The target was the N-acetyltransferase GCN5 from Youngiibacter, or possibly one domain of it, with the sequence: MDGYRIVNEPDEGKFFVVTESGERLGEMEYILKDGLITVLHTNLEPVLQGTGMGQKLVDNVADFARDNNFKVNASCFYARKVLAKHADRYADILGPEVEATL

The starting design was a 92-residue minibinder: DYEKIKKFEKKLIEILKSYGIDVEEMKSELNSLFKSLRRLVYRLVEGNASDDDIEDYFYEAIDNHGIDKYGPSDELLKELAELFIELVNSIR

Co-folded model of the target and the binder:
Amino acid sequence: MDGYRIVNEPDEGKFFVVTESGERLGEMEYILKDGLITVLHTNLEPVLQGTGMGQKLVDNVADFARDNNFKVNASCFYARKVLAKHADRYADILGPEVEATL
Amino acid sequence: DYEKIKKFEKKLIEILKSYGIDVEEMKSELNSLFKSLRRLVYRLVEGNASDDDIEDYFYEAIDNHGIDKYGPSDELLKELAELFIELVNSIR
């Protein structure tokens, strides 16, 4: 959506959806250990729900993994379904937990 | 449309119970989920959302309202998603 940015804050283990004014309206929480990102939770304010922003968050996590030669697992049901459903797009960074669902 | 949504919510709770989920324990999460789903239904109808999109946005809502911490299986969540898809399509 116009006017939103996604920002990775590794010290918090979160990607945030941020407005032009700096307001945080969404997040995707993860842990990173031994080259494996595990997505734990997604939380979007109502204005972002049903808009495709969740998909953009997954894309940003995937790009982070690509940039660092990491793999991506997900315990969060939403992220797991998105990664598995679009496995052709994410094939290079799928972690074992997601690959097992294919 | 009010009656269809009410029927959906009742059925969703029945399905949760049939899988052994303690719905009283998750009452707060269910109330917040239902408020969100009521809003989402009309957005999806107005936007002519595909079944695939409806399913994805349902899973987004499940995660957003913390339902996953009660351990619903993928099978349970798929069944609930199908029920939600039927609701959205019935209102068109």
């Amino acid at each position: 959506m116009d006017g939103y940015r996604i920002v990775n804050e590794p010290d918090e283990g979160k990607f945030f959806v941020v407005t032009e004014s700096g307001e945080r309206l969404g997040e995707m929480e993860y842990i990173l250990k031994d080259g494996l990102i595990t997505v734990l939770h997604t939380n979007l304010e109502p204005v972002l729900q049903g808009t495709g922003m969740g998909q953009k968050l997954v894309d940003n996590v995937a790009d982070f993994a690509r940039d660092n030669n990491f793999k991506v697992n997900a315990s969060c049901f939403y992220a797991r379904k998105v990664l598995a459903k679009h496995a052709d797009r994410y094939a290079d960074i799928l972690g074992p937990e997601v690959e097992a669902t294919l | 449309d009010y009656e269809k949504i009410k029927k959906f919510e009742k059925k969703l709770i029945e399905i949760l119970k049939s899988y052994g989920i303690d719905v009283e324990e998750m009452k707060s999460e269910l109330n917040s989920l239902f408020k969100s789903l009521r809003r989402l239904v009309y957005r999806l109808v107005e936007g002519n959302a595909s079944d695939d999109d409806i399913e994805d946005y349902f899973y987004e809502a499940i995660d957003n309202h913390g339902i996953d911490k009660y351990g619903p299986s993928d099978e349970l969540l798929k069944e609930l998603a199908e029920l939600f898809i039927e609701l959205v399509n019935s209102i068109r």

The site on the target comprised a strand (H41 to L44), a glycine-rich loop (Q49 to G52) and a helical face bearing F77, Y78, R80, K81 and K85. The binder approached it mainly through helix 3, flanked by helices 2 and 4. All structures and binding effects were computed, and none was tested experimentally. Each round made substitutions in the parent sequence, the best binder up to that point, and was compared with it.

Introduced in round 1, S18→E + D56→Y + I67→V + L77→Q left the predicted affinity about the same, and the parent sequence was kept. In helix 3, Y56 traded a salt bridge with target K85 for packing against K81, V82 and K85, which may have offset the lost charge pair. Binder Q77 lay against target F77 as the leucine had, and positions 18 and 67 made no stable contact.

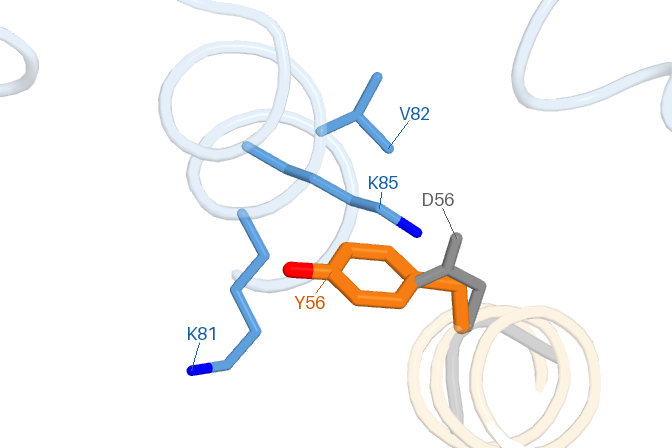
D56→Y beside target K81, V82 and K85, with the old side chain gray, the new one orange and target residues blue. Only one of the repeated predictions is pictured each time, with dashes for its possible hydrogen bonds; a bond that most other predictions lack is treated as absent in the text.

With E60→H + L77→K in round 2, engagement was predicted to be impaired. Binder H60 still rested against target L44 and Y78, but lacked the glutamate's hydrogen bond to the backbone of target G50. Since binder K77 kept its contact with target F77, that lost bond was the more visible explanation.

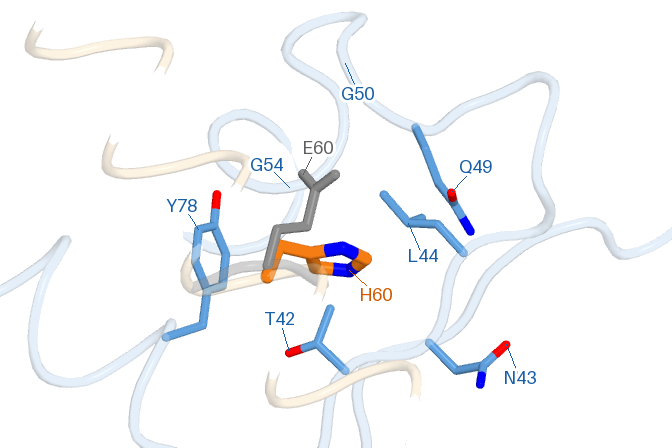
E60→H among target T42, L44, G50 and Y78.

In round 3, S36→N + E55→D + Y57→F + N64→K amounted to a large downgrade in predicted binding, and the binder could not be placed reliably. In the parent sequence, S36, Y57 and N64 had hydrogen-bonded to target Q49, the G52 backbone and the L44 backbone, respectively. Removing the tyrosine hydroxyl or putting a long lysine against the strand could each have disturbed these bonds.

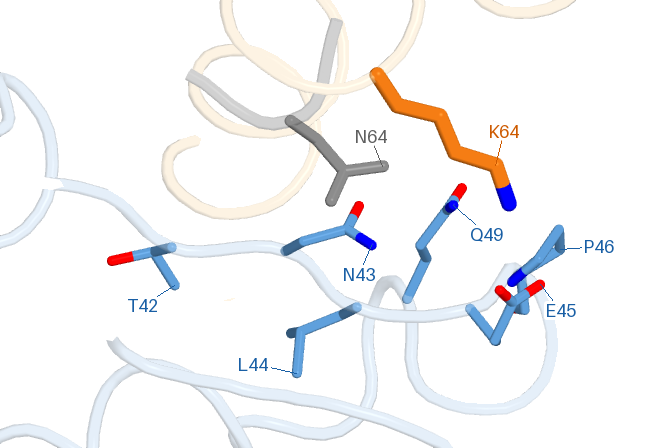
N64→K near target T42, N43 and L44.

Carrying D56→E + E60→G, the round 4 binder was expected to bind less readily, and its placement was uncertain. Position 56 kept its charge, whereas glycine removed the side chain that had bridged target L44, Y78 and G50. Glycine also tends to destabilize helices, making position 60 the likelier cause.

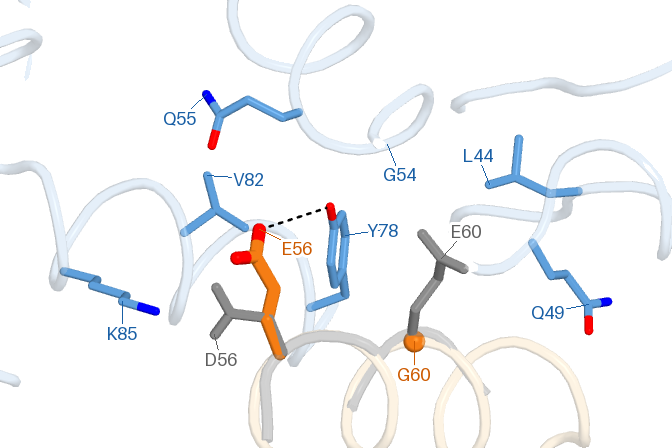
D56→E and E60→G with target L44, Y78 and K85.

Introduced in round 5, R43→T + Y59→R + D63→F severely compromised the predicted affinity, leaving no dependable model of the complex. Binder R43 had hydrogen-bonded to the target Q49 backbone, Y59 had lain against target F77 and K81, and D63 had bonded to target T42. Threonine has less reach, arginine brings positive charge toward a lysine, and a phenylalanine side chain cannot hydrogen-bond, so any of them could have contributed.

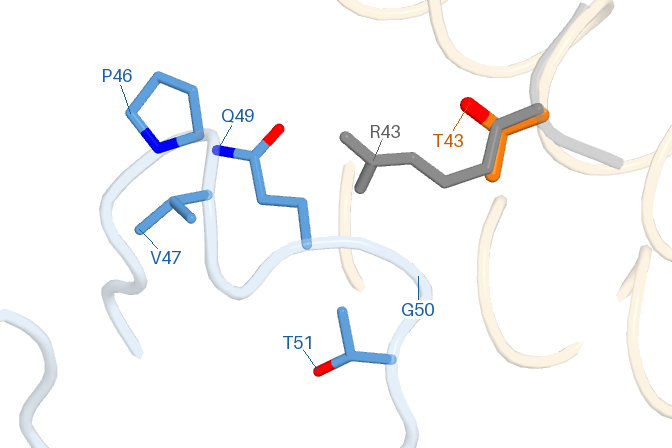
R43→T, laid onto the parent pose, near target P46, V47 and Q49.

With S36→D + N64→T in round 6, engagement was predicted to be enhanced, and both substitutions were carried forward. In helix 2, D36 kept the hydrogen bond to target Q49 and also packed against it. Binder T64 retained the asparagine's contacts with target N43 and L44 and added a backbone-to-backbone hydrogen bond with T42. Binder E60 also gained a bond to the target G54 backbone, suggesting that helix 3 had seated more closely.

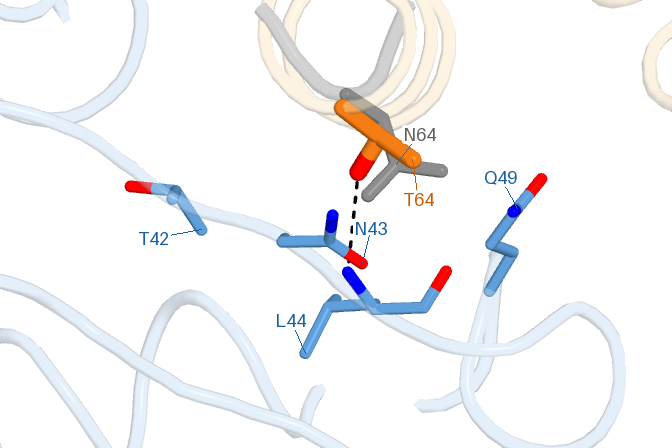
N64→T against target T42, N43 and L44.

In round 7, L40→N + Y57→F + L77→D represented a large downgrade in modeled binding. Without the hydroxyl, binder F57 made no bond to target G52 and lay against Q49 instead. The binder shifted, and its residues 36 and 40 lost hold of target Q49. Binder D77 and E55 formed salt bridges with target K81 and K85, but these apparently did not compensate for the loosened grip on the loop.

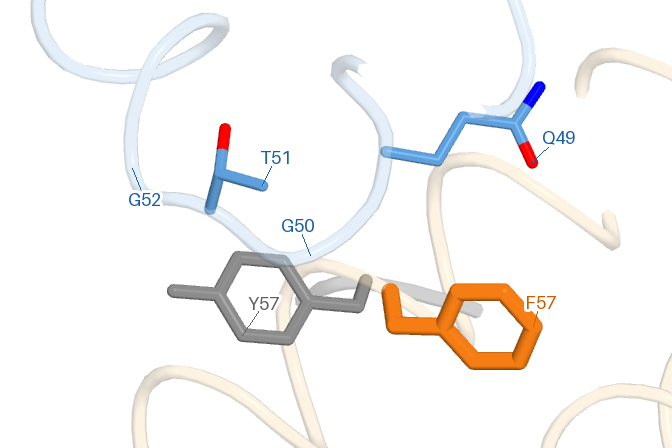
Y57→F beside the target loop from Q49 to G52.

Bearing R39→Y + L44→S + D52→I + A61→T, the round 8 binder was predicted to bind less readily. All the replaced residues had only grazed the target. Binder T61 gained a hydrogen bond to target Q49, but the unchanged Y57 lost its bond and packing with target G52, which possibly outweighed the gain.

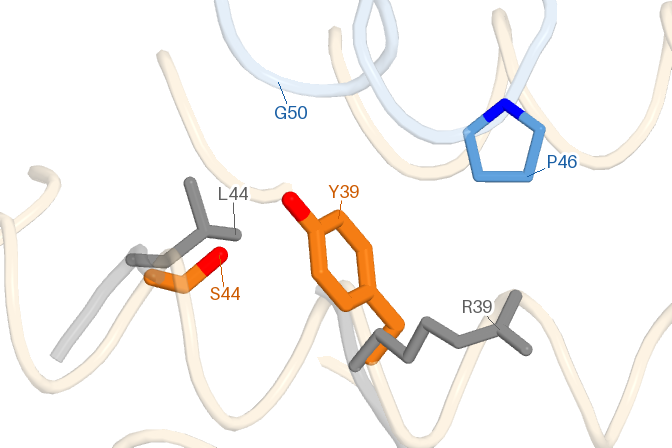
Binder R39→Y and L44→S near target P46 and G50.

Introduced in round 9, D36→Q + R43→K + D63→W sharply reduced the predicted affinity, and no reliable binding position emerged. Binder R43 had bonded to the backbone of target P46, V47 and Q49, a network that lysine would struggle to reproduce. Binder D63 had fitted among target T42, C76 and Y78, where tryptophan was probably too bulky. The contact of binder D36 with target Q49 was also at stake.

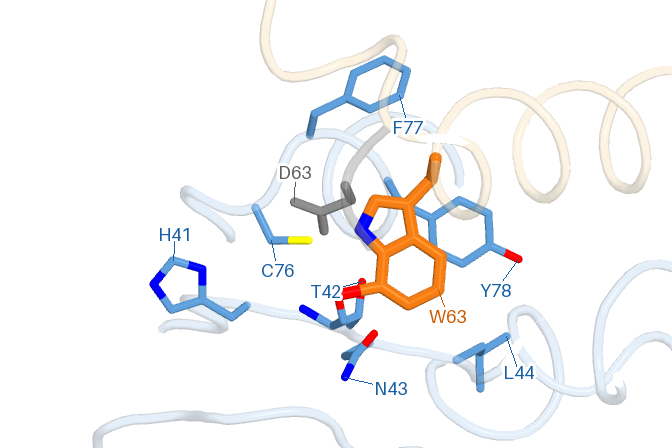
D63→W among target T42, C76 and Y78.

With D52→E + D63→S + K78→E in round 10, modeled engagement was enhanced, and this variant became the parent sequence. The smaller S63 gave up the bonds to target T42, instead bonding through its backbone to H41 and reaching the backbone of target Y78. The charge reversal at binder position 78, in helix 4, created a salt bridge with target K81, while the longer E52 packed against target K85. Binder D68 also bonded to the target F77 backbone. The gain could not be assigned to any single substitution.

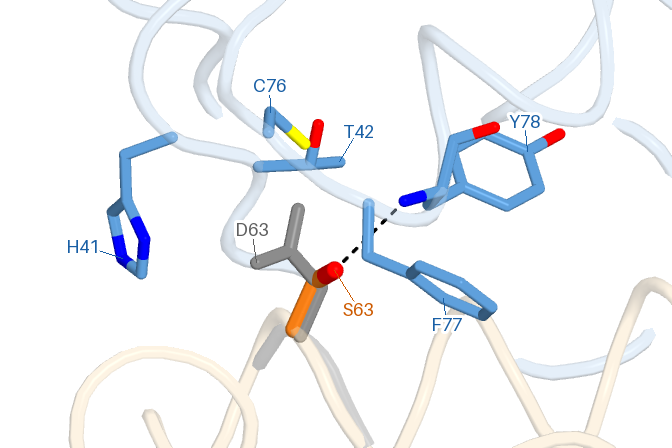
D63→S near target H41, T42 and Y78.

In round 11, E60→F + E78→K was a large downgrade in predicted binding, with no trustworthy placement. Phenylalanine could not replace the glutamate's bonds to the backbone of target G50 and G54. Lysine at binder position 78 exchanged the acidic partner of target K81 for a like charge, although earlier parent sequences had tolerated it.

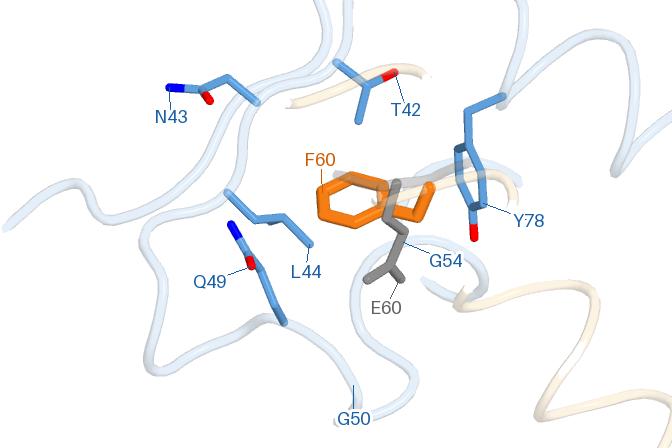
E60→F among target L44, G50, G54 and Y78.

Given R39→K + Y59→R + E60→T + S63→M, the round 12 binder was expected to bind far less readily, and its position was unresolved. Threonine was probably too short to reach the target loop from position 60, and methionine too large for position 63. The ring of binder Y59, which had lain against target F77, Y78 and K81, was also gone, as was the arginine next to target P46.

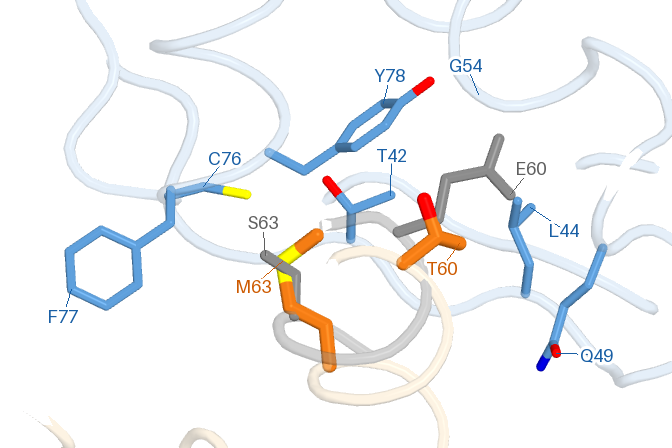
S63→M and E60→T near target T42, L44, C76 and Y78.

Introduced in round 13, Y57→E + D68→T strongly compromised the computed affinity. Binder E57 bonded to the backbone of target G50 and G52, but no longer packed against G52, and binder E60 lost its own bonds to G50 and G54. The two glutamates may have competed for the loop. In the loop after helix 3, binder T68 only brushed target F77, to which the aspartate had hydrogen-bonded.

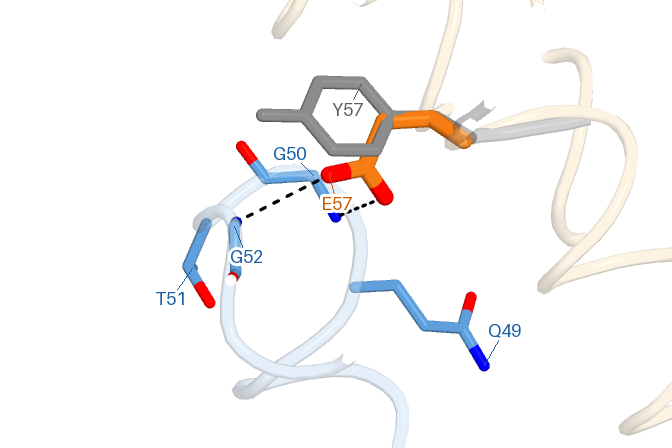
Y57→E beside target G50, T51 and G52.

With E60→D + K69→A in round 14, predicted engagement was severely impaired, and the complex could not be modeled with confidence. Aspartate kept the charge but was a methylene shorter, suggesting that reach toward target G50 and G54 mattered. Alanine also removed the lysine side chain that had rested on target H41, so the cause was not isolated.

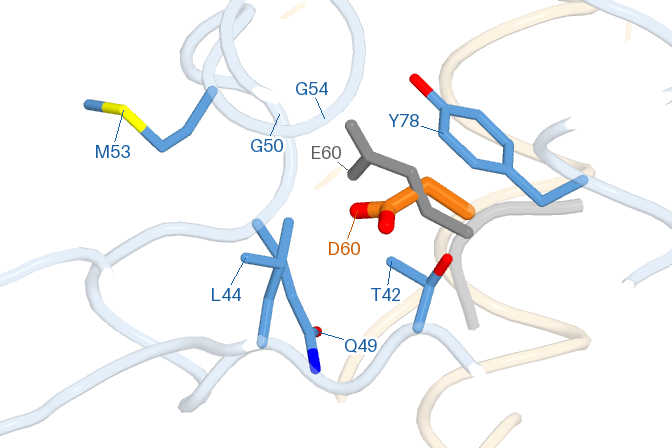
E60→D near target L44, G50, G54 and Y78.

In round 15, D1→S + S28→K + R39→I + Y57→D was a downgrade in predicted binding. Binder D57 still touched target G50 but no longer reached G52, and I39 lost the arginine's contact with target P46. Positions 1 and 28 lay outside the interface, so the shortened side chains at 39 and 57 were the more plausible causes.

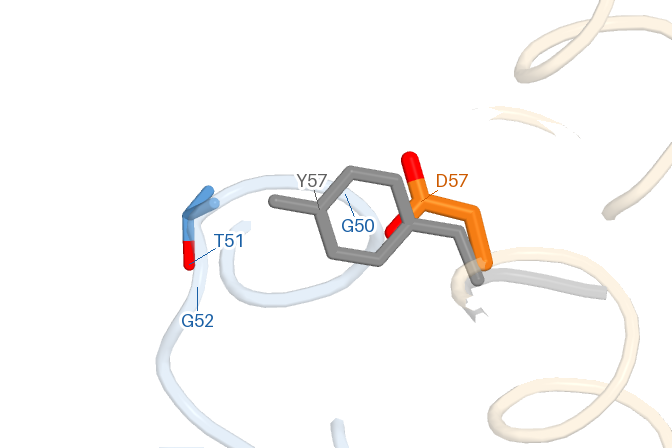
Y57→D beside target G50, T51 and G52.

Carrying L40→V + K69→R + D74→N, the round 16 binder was predicted to bind far less readily and had no well-defined placement. Asparagine removed the charge through which binder D74 had paired with target R80. Binder K69 had lain against target H41, and L40 had skimmed Q49 and G50, so changes of shape there may also have counted.

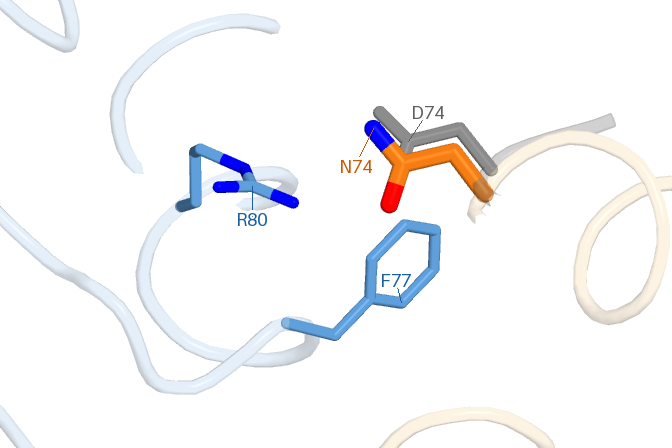
D74→N near target F77 and R80.

Introduced in round 17, Y2→E + L12→A + M26→I + E29→Q improved the predicted affinity, and all were carried forward. These positions in helices 1 and 2 made no stable target contact before or after. The contacts therefore did not explain the gain, which may have come from the binder's own fold.

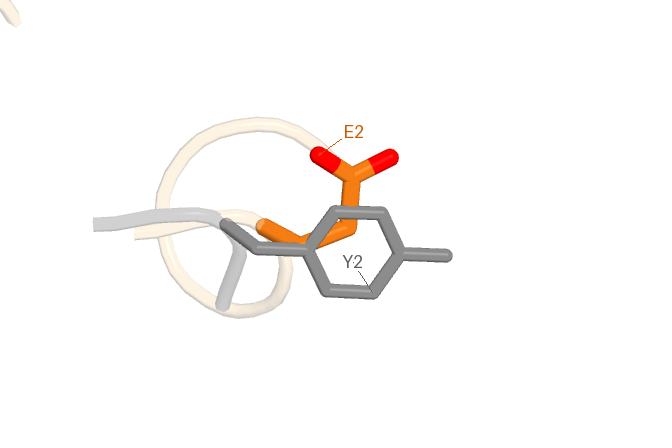
Y2→E, with no target residue close enough to be drawn.

With K27→E + E52→D + S63→D + T64→N in round 18, predicted engagement was greatly impaired. Binder positions 52, 63 and 64 had reverted to their starting residues, and position 27 made no stable contact. D52 kept a salt bridge with target K85, but D63 bonded to target T42 in place of H41 and Y78, and N64 lacked the backbone-to-backbone bond with T42. Binder E60 and D68 also lost bonds to target G54 and F77, suggesting that serine and threonine had helped seat this region.

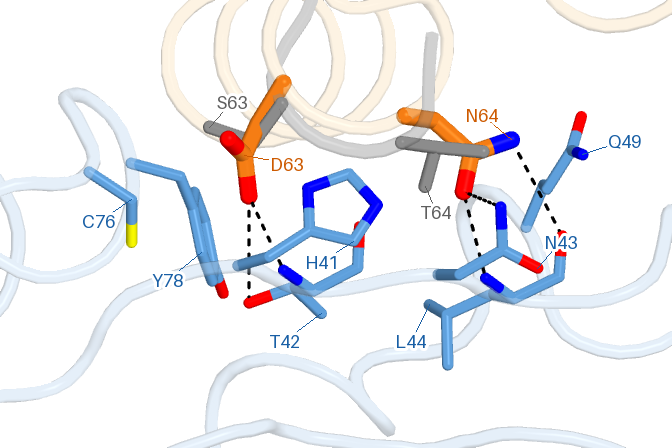
S63→D and T64→N along target H41 to L44, with C76 and Y78.

The best design was that of round 17, which also carried the substitutions of rounds 6 and 10. It was predicted to bind far better than the starting design, through a confidently modeled interface. Its sequence was: DEEKIKKFEKKAIEILKSYGIDVEEIKSQLNSLFKDLRRLVYRLVEGNASDEDIEDYFYEAISTHGIDKYGPSDELLEELAELFIELVNSIR

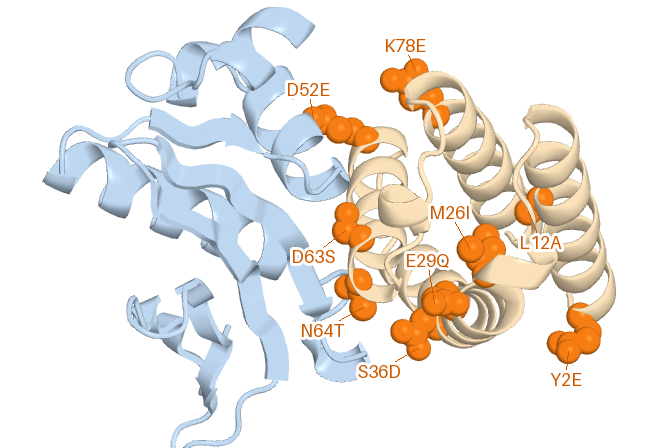
The final complex, with the target pale blue, the binder pale orange and side chains that differ from the start shown as orange spheres.

Overall, the predictions favored a binder whose helix 3 gripped the target's exposed backbone, although substitutions came in groups and individual roles remained inferences. At the glycine-rich loop, they favored a tyrosine at binder position 57 and a full-length glutamate at 60, as every variant replacing either fared worse. Along the strand, they favored small polar side chains, serine at 63 and threonine at 64. In helix 2, binder D36, R39 and R43 held the target from P46 to Q49, and K69 in the loop after helix 3 covered target H41.

On the target's helical face, the models favored binder Y59, D68 and L77 around target F77, with acidic side chains at binder positions 74, 78 and 52 facing R80, K81 and K85. Positions 56 and 77 showed some tolerance, accepting tyrosine and glutamine together. The predictions argued against bulk at 63, arginine at 59, and any gain in peripheral salt bridges that came at the expense of hydrogen bonds to the target loop and strand.